The target is a hemerythrin HHE cation-binding protein from Cyanobacteriota. Its site is mostly helical, with a hydrophobic stretch bordered by charged and polar side chains.

Target sequence: MTDTTNIATKLADLQLFQNVLIESEQTLIKETSDDTIRERLEKILNQDRENLSDIQKAVAKLGTNADARSVSQAHAEKVKEMMSGSELTLFDKFFEFELLKHQQTMSGLVLHKAAQSLDDDLQDAMEPLNKVNFENRAHQEILKGVLYFAGTRELAGVEPDMGLWASVEQGIAALKGAVGSATSSS

The starting design is a 69-residue minibinder with two helices: DDEERRRRVRRTFNKLLRAAISIVANFLEKIRERKDDDDDDADALFALSVLVSFAVFFLTDFLIQYGPR

The predicted pose of the binder on its target:
Amino acid sequence: MTDTTNIATKLADLQLFQNVLIESEQTLIKETSDDTIRERLEKILNQDRENLSDIQKAVAKLGTNADARSVSQAHAEKVKEMMSGSELTLFDKFFEFELLKHQQTMSGLVLHKAAQSLDDDLQDAMEPLNKVNFENRAHQEILKGVLYFAGTRELAGVEPDMGLWASVEQGIAALKGAVGSATSSS
Amino acid sequence: DDEERRRRVRRTFNKLLRAAISIVANFLEKIRERKDDDDDDADALFALSVLVSFAVFFLTDFLIQYGPR
């Protein structure tokens, strides 16, 4: 392993922001009055707790520890402040949360690709992120629905027809299930 | 070996692609069954766009994670 410090640092950043996601979800669950949105956030929260466990497995497999970068720590504190404060509307908080989820998805994919490009041992250490990355992508698509509904209601006082949204979620779950079955079968 | 792994990845991708196409086609049929002629179609089209977007990104994420270096 010739260059594990950059990988270890990026993985520490990923773990830092994973904890920020979980804290943010708890705040959003407390602040939302919509039962359907709360139910979706609770599912995402449960999955993000599992994702934290998978990130921790990657940290353990890597064997090299590093601190998150100071710029990442500062960013994490700013997000926590925005979520806990009263300056943002609930819609604004969902928007910031989705932006952080996008960052997490891309960071996980880039980390996987970087490790894969360096050597097989690093690729193997990052294997637990494969599920995390699929889950984060699914969360982003669920959050598009949340933003569409909550944003239209907040800005225009109108609730879009979300009648097909359960079918979107079923399609997402089906495709996730197909990859899980195909990648774990022998 | 690498050749067998590449063949498995290719077969899995094709299986996922067929699944994604089937899922989108079934969803499109649900839109047609619900359609009446008013502006509610815009919300259904938004939902369709999310599902299509997911399918595209999910398949490309699979190739990034399991495809060739």

Binder helix 1 lies along target residues D161 to A182, while helix 2 runs from target Y148 and W165 past F134 toward H112. Throughout, residues numbered above 100 belong to the target, and those from 1 to 69 to the binder. Every structure and outcome here is computed, and none comes from a binding experiment.

## Round 1: A19L and V50S

In the starting design, A19 only grazes target L175, and V50 rests against E141, K144 and W165. With both substitutions, predicted binding is improved, and this variant becomes the current lead. L19 now sits against L175, while S50 hydrogen-bonds to E141 and keeps W165. Better hydrophobic coverage and a polar partner for the carboxylate may both contribute.

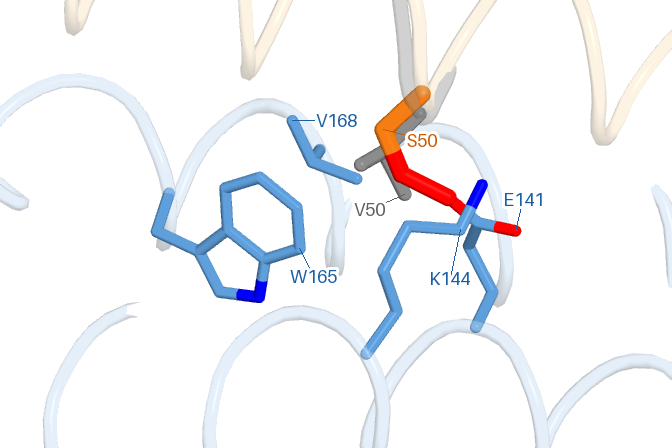
V50S beside target E141, K144, W165 and V168, with the old side chain gray, the new one orange and target residues blue. Here and below, any dashes link polar atoms that lie close in one sampled model; the text follows the consensus of the predictions, so the two can differ.

## Round 2: F58A and R69V

F58 lies among target F134, L175, K176 and V179, and R69 touches Q116 and forms a salt bridge with D120. Predicted affinity decreases sharply. A58 reaches only F134, V69 has no stable partner, and binder D61 loses its salt bridge to R137. Emptied hydrophobic space and lost charge pairing are both plausible causes.

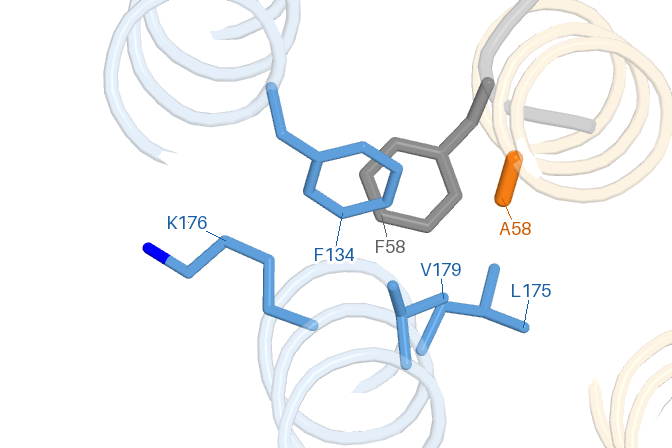
F58A with target F134, L175, K176 and V179.

## Round 3: L16V and S50H

L16 contacts target A178 and V179, while S50 bonds to E141 beside W165. The modelled interaction gets much weaker. V16 loses A178. H50 keeps the E141 bond and adds K144, but binder F46 loses K144. The imidazole may crowd its neighbours, or valine may be too short.

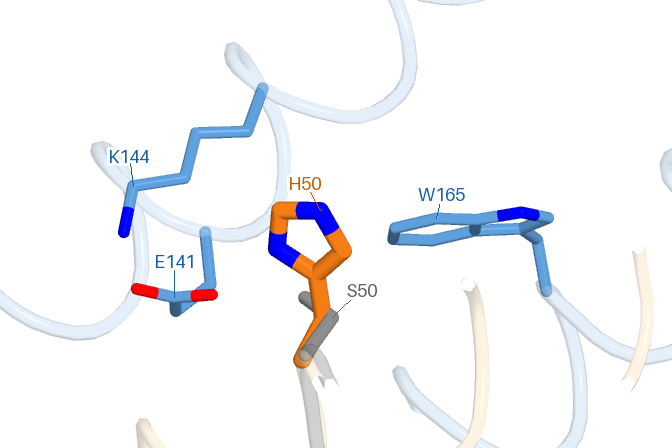
S50H with target E141, K144 and W165.

## Round 4: L16F and F46L

L16 meets target A178 and V179, and the F46 ring lies against K144, Y148 and W165. Predicted binding is greatly reduced. The variant cannot be placed reliably on the target, so contacts offer no explanation. Extra bulk at 16 or the missing ring at 46 could be responsible.

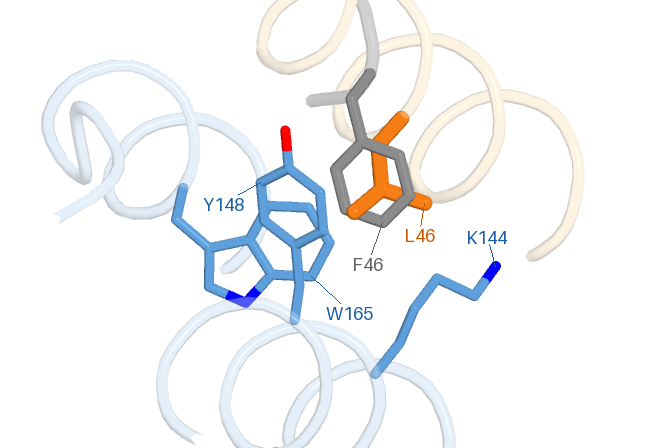
F46L with target K144, Y148 and W165.

## Round 5: Q65R and R69V

Q65 touches target L109 and hydrogen-bonds with H112, N130 and N133, while R69 pairs with D120. The result is a large decrease in predicted affinity. R65 retains only a contact with N130, and V69 makes a backbone hydrogen bond to K113. These probably cannot replace the lost hydrogen bonds and salt bridge.

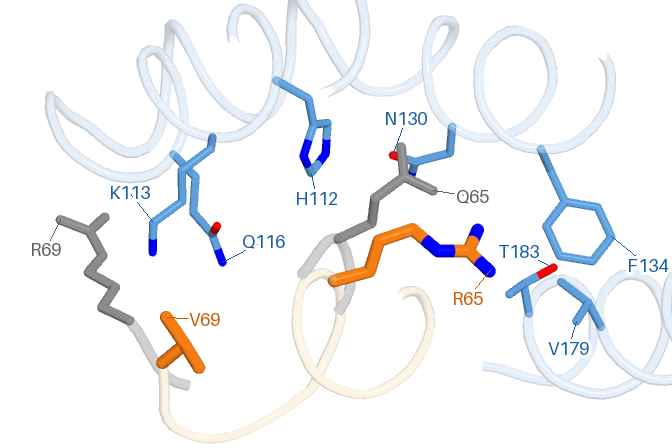
Q65R and R69V with target H112, K113, Q116 and N130.

## Round 6: L51E and Q65K

L51 leans on target V168, and Q65 holds its hydrogen bonds around N130 and N133. The modelled interaction becomes far weaker, and no dependable binding geometry emerges. A carboxylate beside valine is probably costly, and lysine cannot both donate and accept hydrogen bonds as the glutamine amide does.

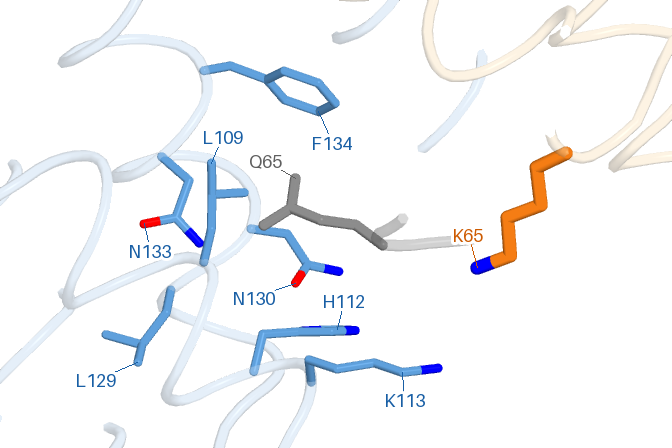
Q65K laid onto the earlier design's pose, with target L109, H112, N130 and N133.

## Round 7: T12I and F27L

On helix 1, T12 touches target A182, and F27 spans L164, S167 and V168. Predicted affinity increases, and both substitutions join A19L and V50S in the current lead. I12 still meets A182, while L27 keeps only L164. Isoleucine may suit the nonpolar alanine better, but the contacts do not clearly explain the gain.

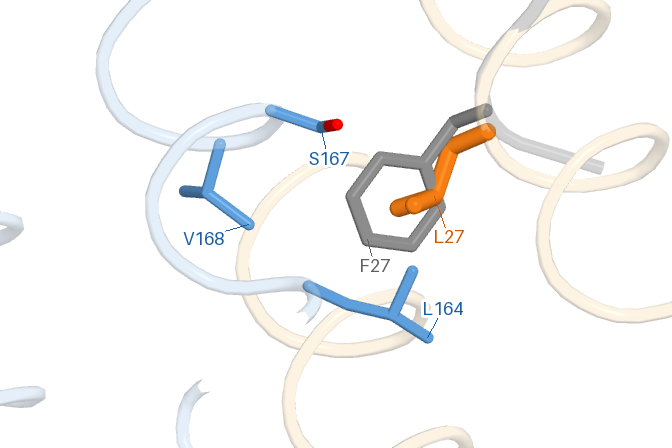
F27L with target L164, S167 and V168.

## Round 8: F58I and G67S

F58 occupies the patch formed by target F134, L175, K176 and V179, and loop residue G67 brushes Q116. Predicted binding is strongly reduced. S67 gains a backbone hydrogen bond to Q116, but I58 loses K176, and the salt bridge from D61 to R137 disappears, as in round 2. The ring may help seat this part of helix 2.

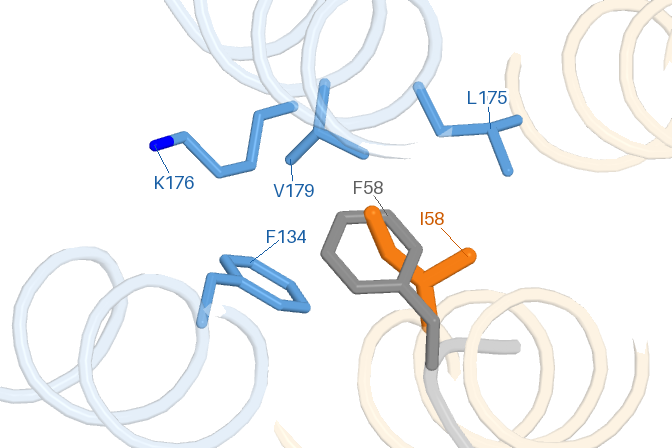
F58I with target F134, L175, K176 and V179.

## Round 9: Q65W and Y66F

Q65 bonds to target H112, N130 and N133, while Y66 bonds to N130 and touches F134 and T183. Together, the substitutions make the modelled interaction much weaker. W65 lies against N130 and F134, F66 keeps only T183, and binder F62 loses F134 and V179. Neither new residue hydrogen-bonds to the target, suggesting that bulk is a poor replacement for polar pairing here.

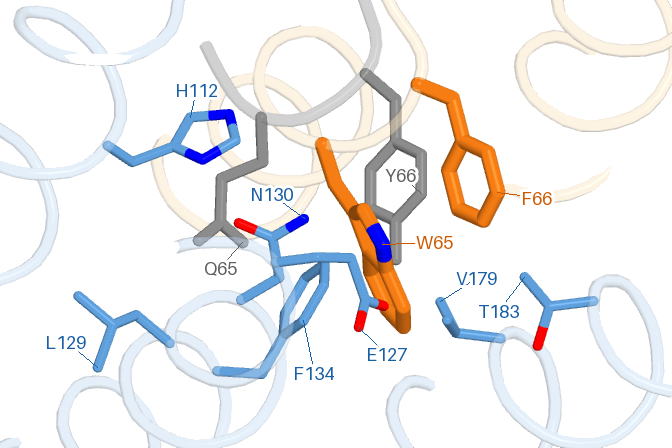
Q65W and Y66F with target H112, N130, F134 and T183.

## Round 10: D1G and F57R

D1 has no lasting contact with the target, and F57 rests on R137. Predicted binding is essentially unchanged, and neither substitution is kept. G1 remains free, while R57 still lies along R137 despite their like charges. Position 57 seems tolerant, perhaps because arginine's long chain preserves the contact.

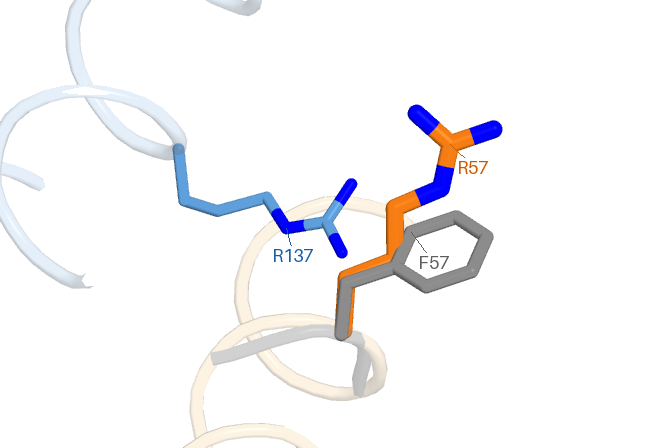
F57R with target R137.

## Round 11: I31V and F62P

I31 contacts target L164, and F62 contacts F134 and V179. Predicted affinity decreases steeply, leaving the binder's placement uncertain. Proline lacks the backbone NH needed within a helix and probably distorts helix 2, though the shorter side chain at 31 may also contribute.

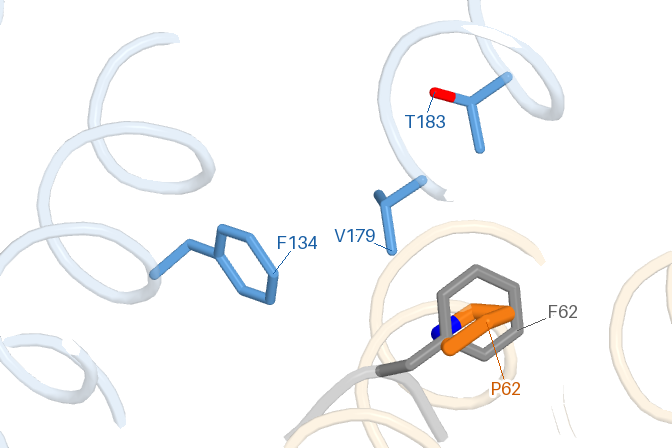
F62P with target F134, V179 and T183.

## Round 12: F46H and Y66L

F46 sits against target K144, Y148 and W165, and Y66 against N130, F134 and T183. Predicted binding is reduced by a wide margin. With no trustworthy model of the complex, one can only infer that a more polar ring at 46, or losing the ring and hydroxyl at 66, loosens helix 2.

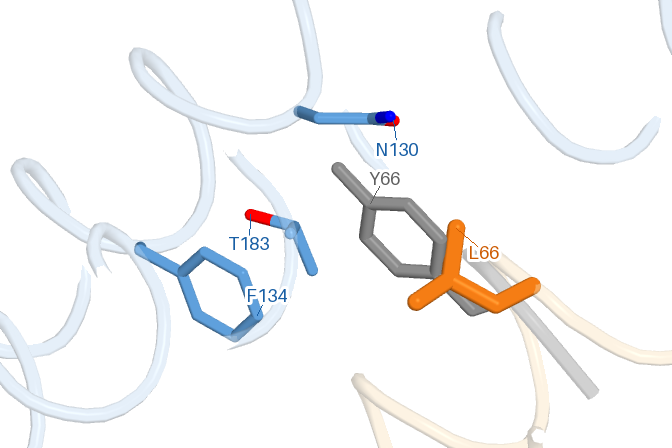
Y66L with target N130, F134 and T183.

## Round 13: S50Y and F58R

S50 bonds to target E141, and F58 covers the largely nonpolar surface around F134, L175 and V179. The modelled interaction gets far weaker, and the binder has no well-defined position. Tyrosine may be too large for the space beside W165, while arginine would bring a charge into hydrophobic surroundings.

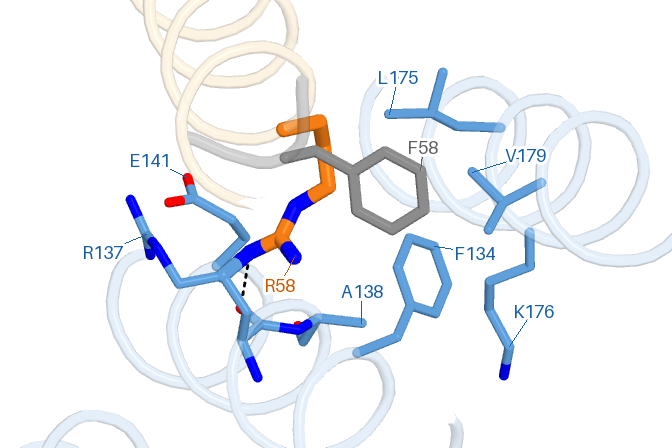
F58R with target F134, R137, L175, K176 and V179.

## Round 14: R8L and A47W

R8 makes no consistent target contact, and A47 lightly meets L164, W165 and V168. Predicted affinity decreases. L8 stays unengaged, while W47 presses against G145, M162, L164, W165 and V168 and bonds to the D161 backbone. Binder F46 and S50 both lose W165, so the indole probably gains its contacts at its neighbours' expense.

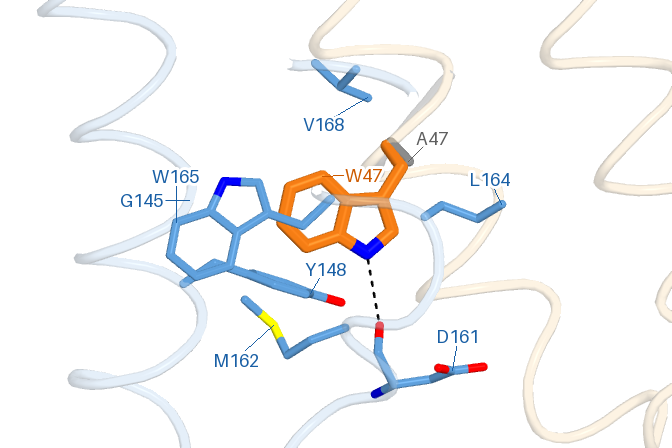
A47W with target G145, D161, M162, L164, W165 and V168.

## Round 15: I31T and F62L

I31 rests on target L164, while F62 bridges F134 and V179. This pair reduces predicted binding. T31 hardly reaches L164, and L62 keeps F134 but loses V179. Thinner hydrophobic coverage at either position is a likely cause.

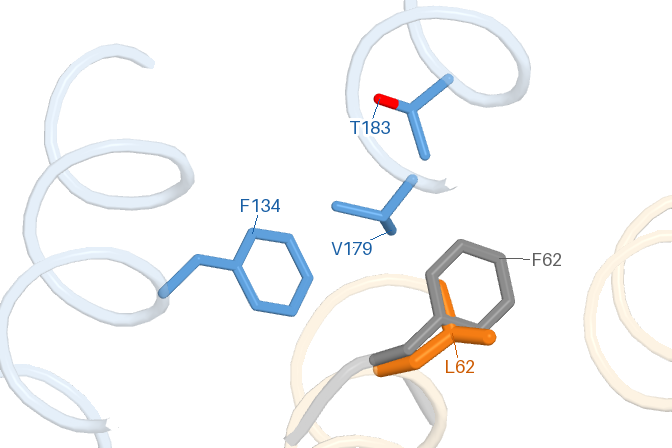
F62L with target F134, V179 and T183.

## Round 16: S50A and Y66N

S50 hydrogen-bonds to target E141, and Y66 bonds to N130 with its ring against F134 and T183. The modelled interaction weakens. A50 keeps W165 but loses the E141 bond, whereas N66 keeps the N130 bond but loses F134 and T183. The serine hydroxyl, the tyrosine ring or both appear to matter.

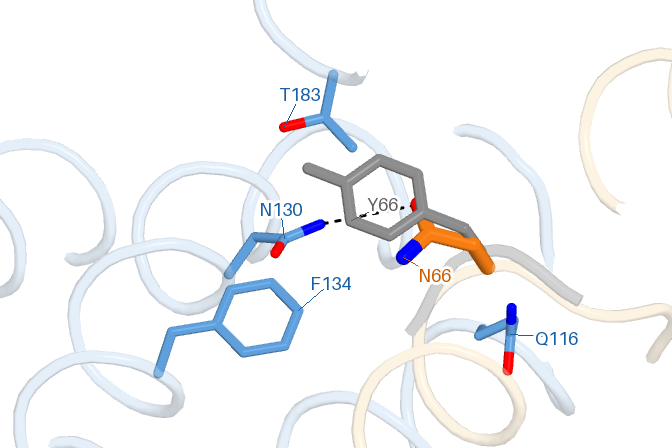
Y66N with target Q116, N130, F134 and T183.

## Round 17: L51I and F54L

L51 touches target V168, and F54 nestles among R137, A138, E141, I172 and L175. There is a large decrease in predicted affinity. I51 adds G171, L54 loses A138, and binder F62 loses V179. These modest shifts do not fully explain the size of the effect, though leucine may fill the space less well than a flat ring.

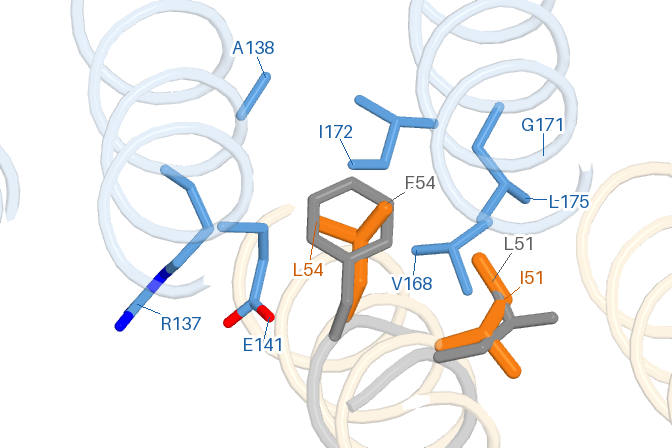
F54L and L51I with target R137, A138, E141, V168, G171, I172 and L175.

## Round 18: D43H and F46Q

D43 touches target P160 and hydrogen-bonds to Y148 and the D161 backbone, while F46 contacts K144, Y148 and W165. Predicted binding is reduced. H43 bonds to the backbone of D161 and L164 but gives up Y148, and Q46 keeps only Y148. The lost Y148 bond and the lost aromatic contact with W165 may each play a part.

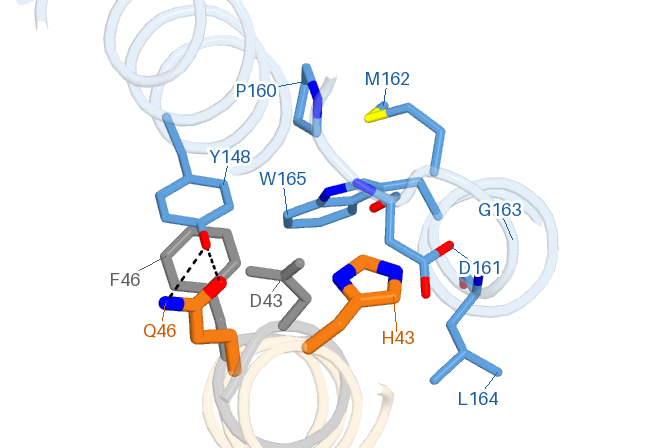
D43H and F46Q with target Y148, P160, D161, L164 and W165.

## The resulting design

The best design overall is the lead from round 7, carrying T12I, A19L, F27L and V50S. Its predicted binding is greatly improved over the start, and its interface is modelled with confidence.

Final sequence: DDEERRRRVRRIFNKLLRLAISIVANLLEKIRERKDDDDDDADALFALSSLVSFAVFFLTDFLIQYGPR

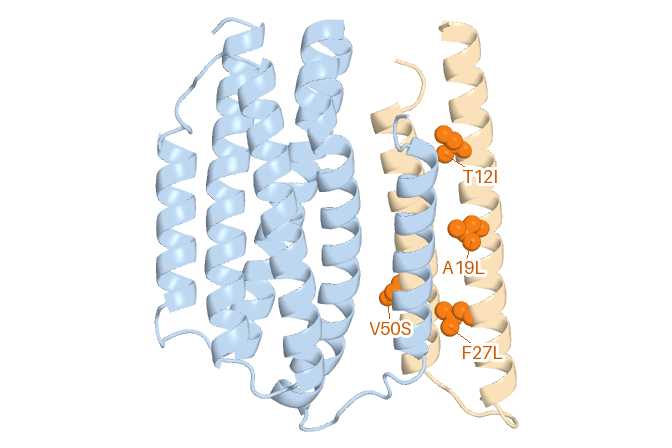
The final complex, with the target pale blue, the binder pale orange and side chains that differ from the start as orange spheres.

## What this target wants

Substitutions come in pairs throughout, so preferences at single positions are inferences. The predictions favor an aromatic face on binder helix 2: F46 against target Y148 and W165, F54 by A138 and I172, and F58 and F62 over F134 and V179. On helix 1, they favor aliphatic side chains at 12, 16, 19, 27 and 31, following the target helix from L164 to A182.

Around this core, the favored design has matched polar groups: D43 for target Y148, a small hydroxyl at 50 for E141, Q65 and Y66 around N130, and salt bridges from D61 to R137 and R69 to D120. Binder positions 1 and 57 appear more forgiving.

The predictions argue against shrinking the core aromatics, placing charges at 51 or 58, adding bulk at 47 or 50, replacing the amide at 65, or putting proline in helix 2. They favor preserving the existing fit over adding contacts that displace it.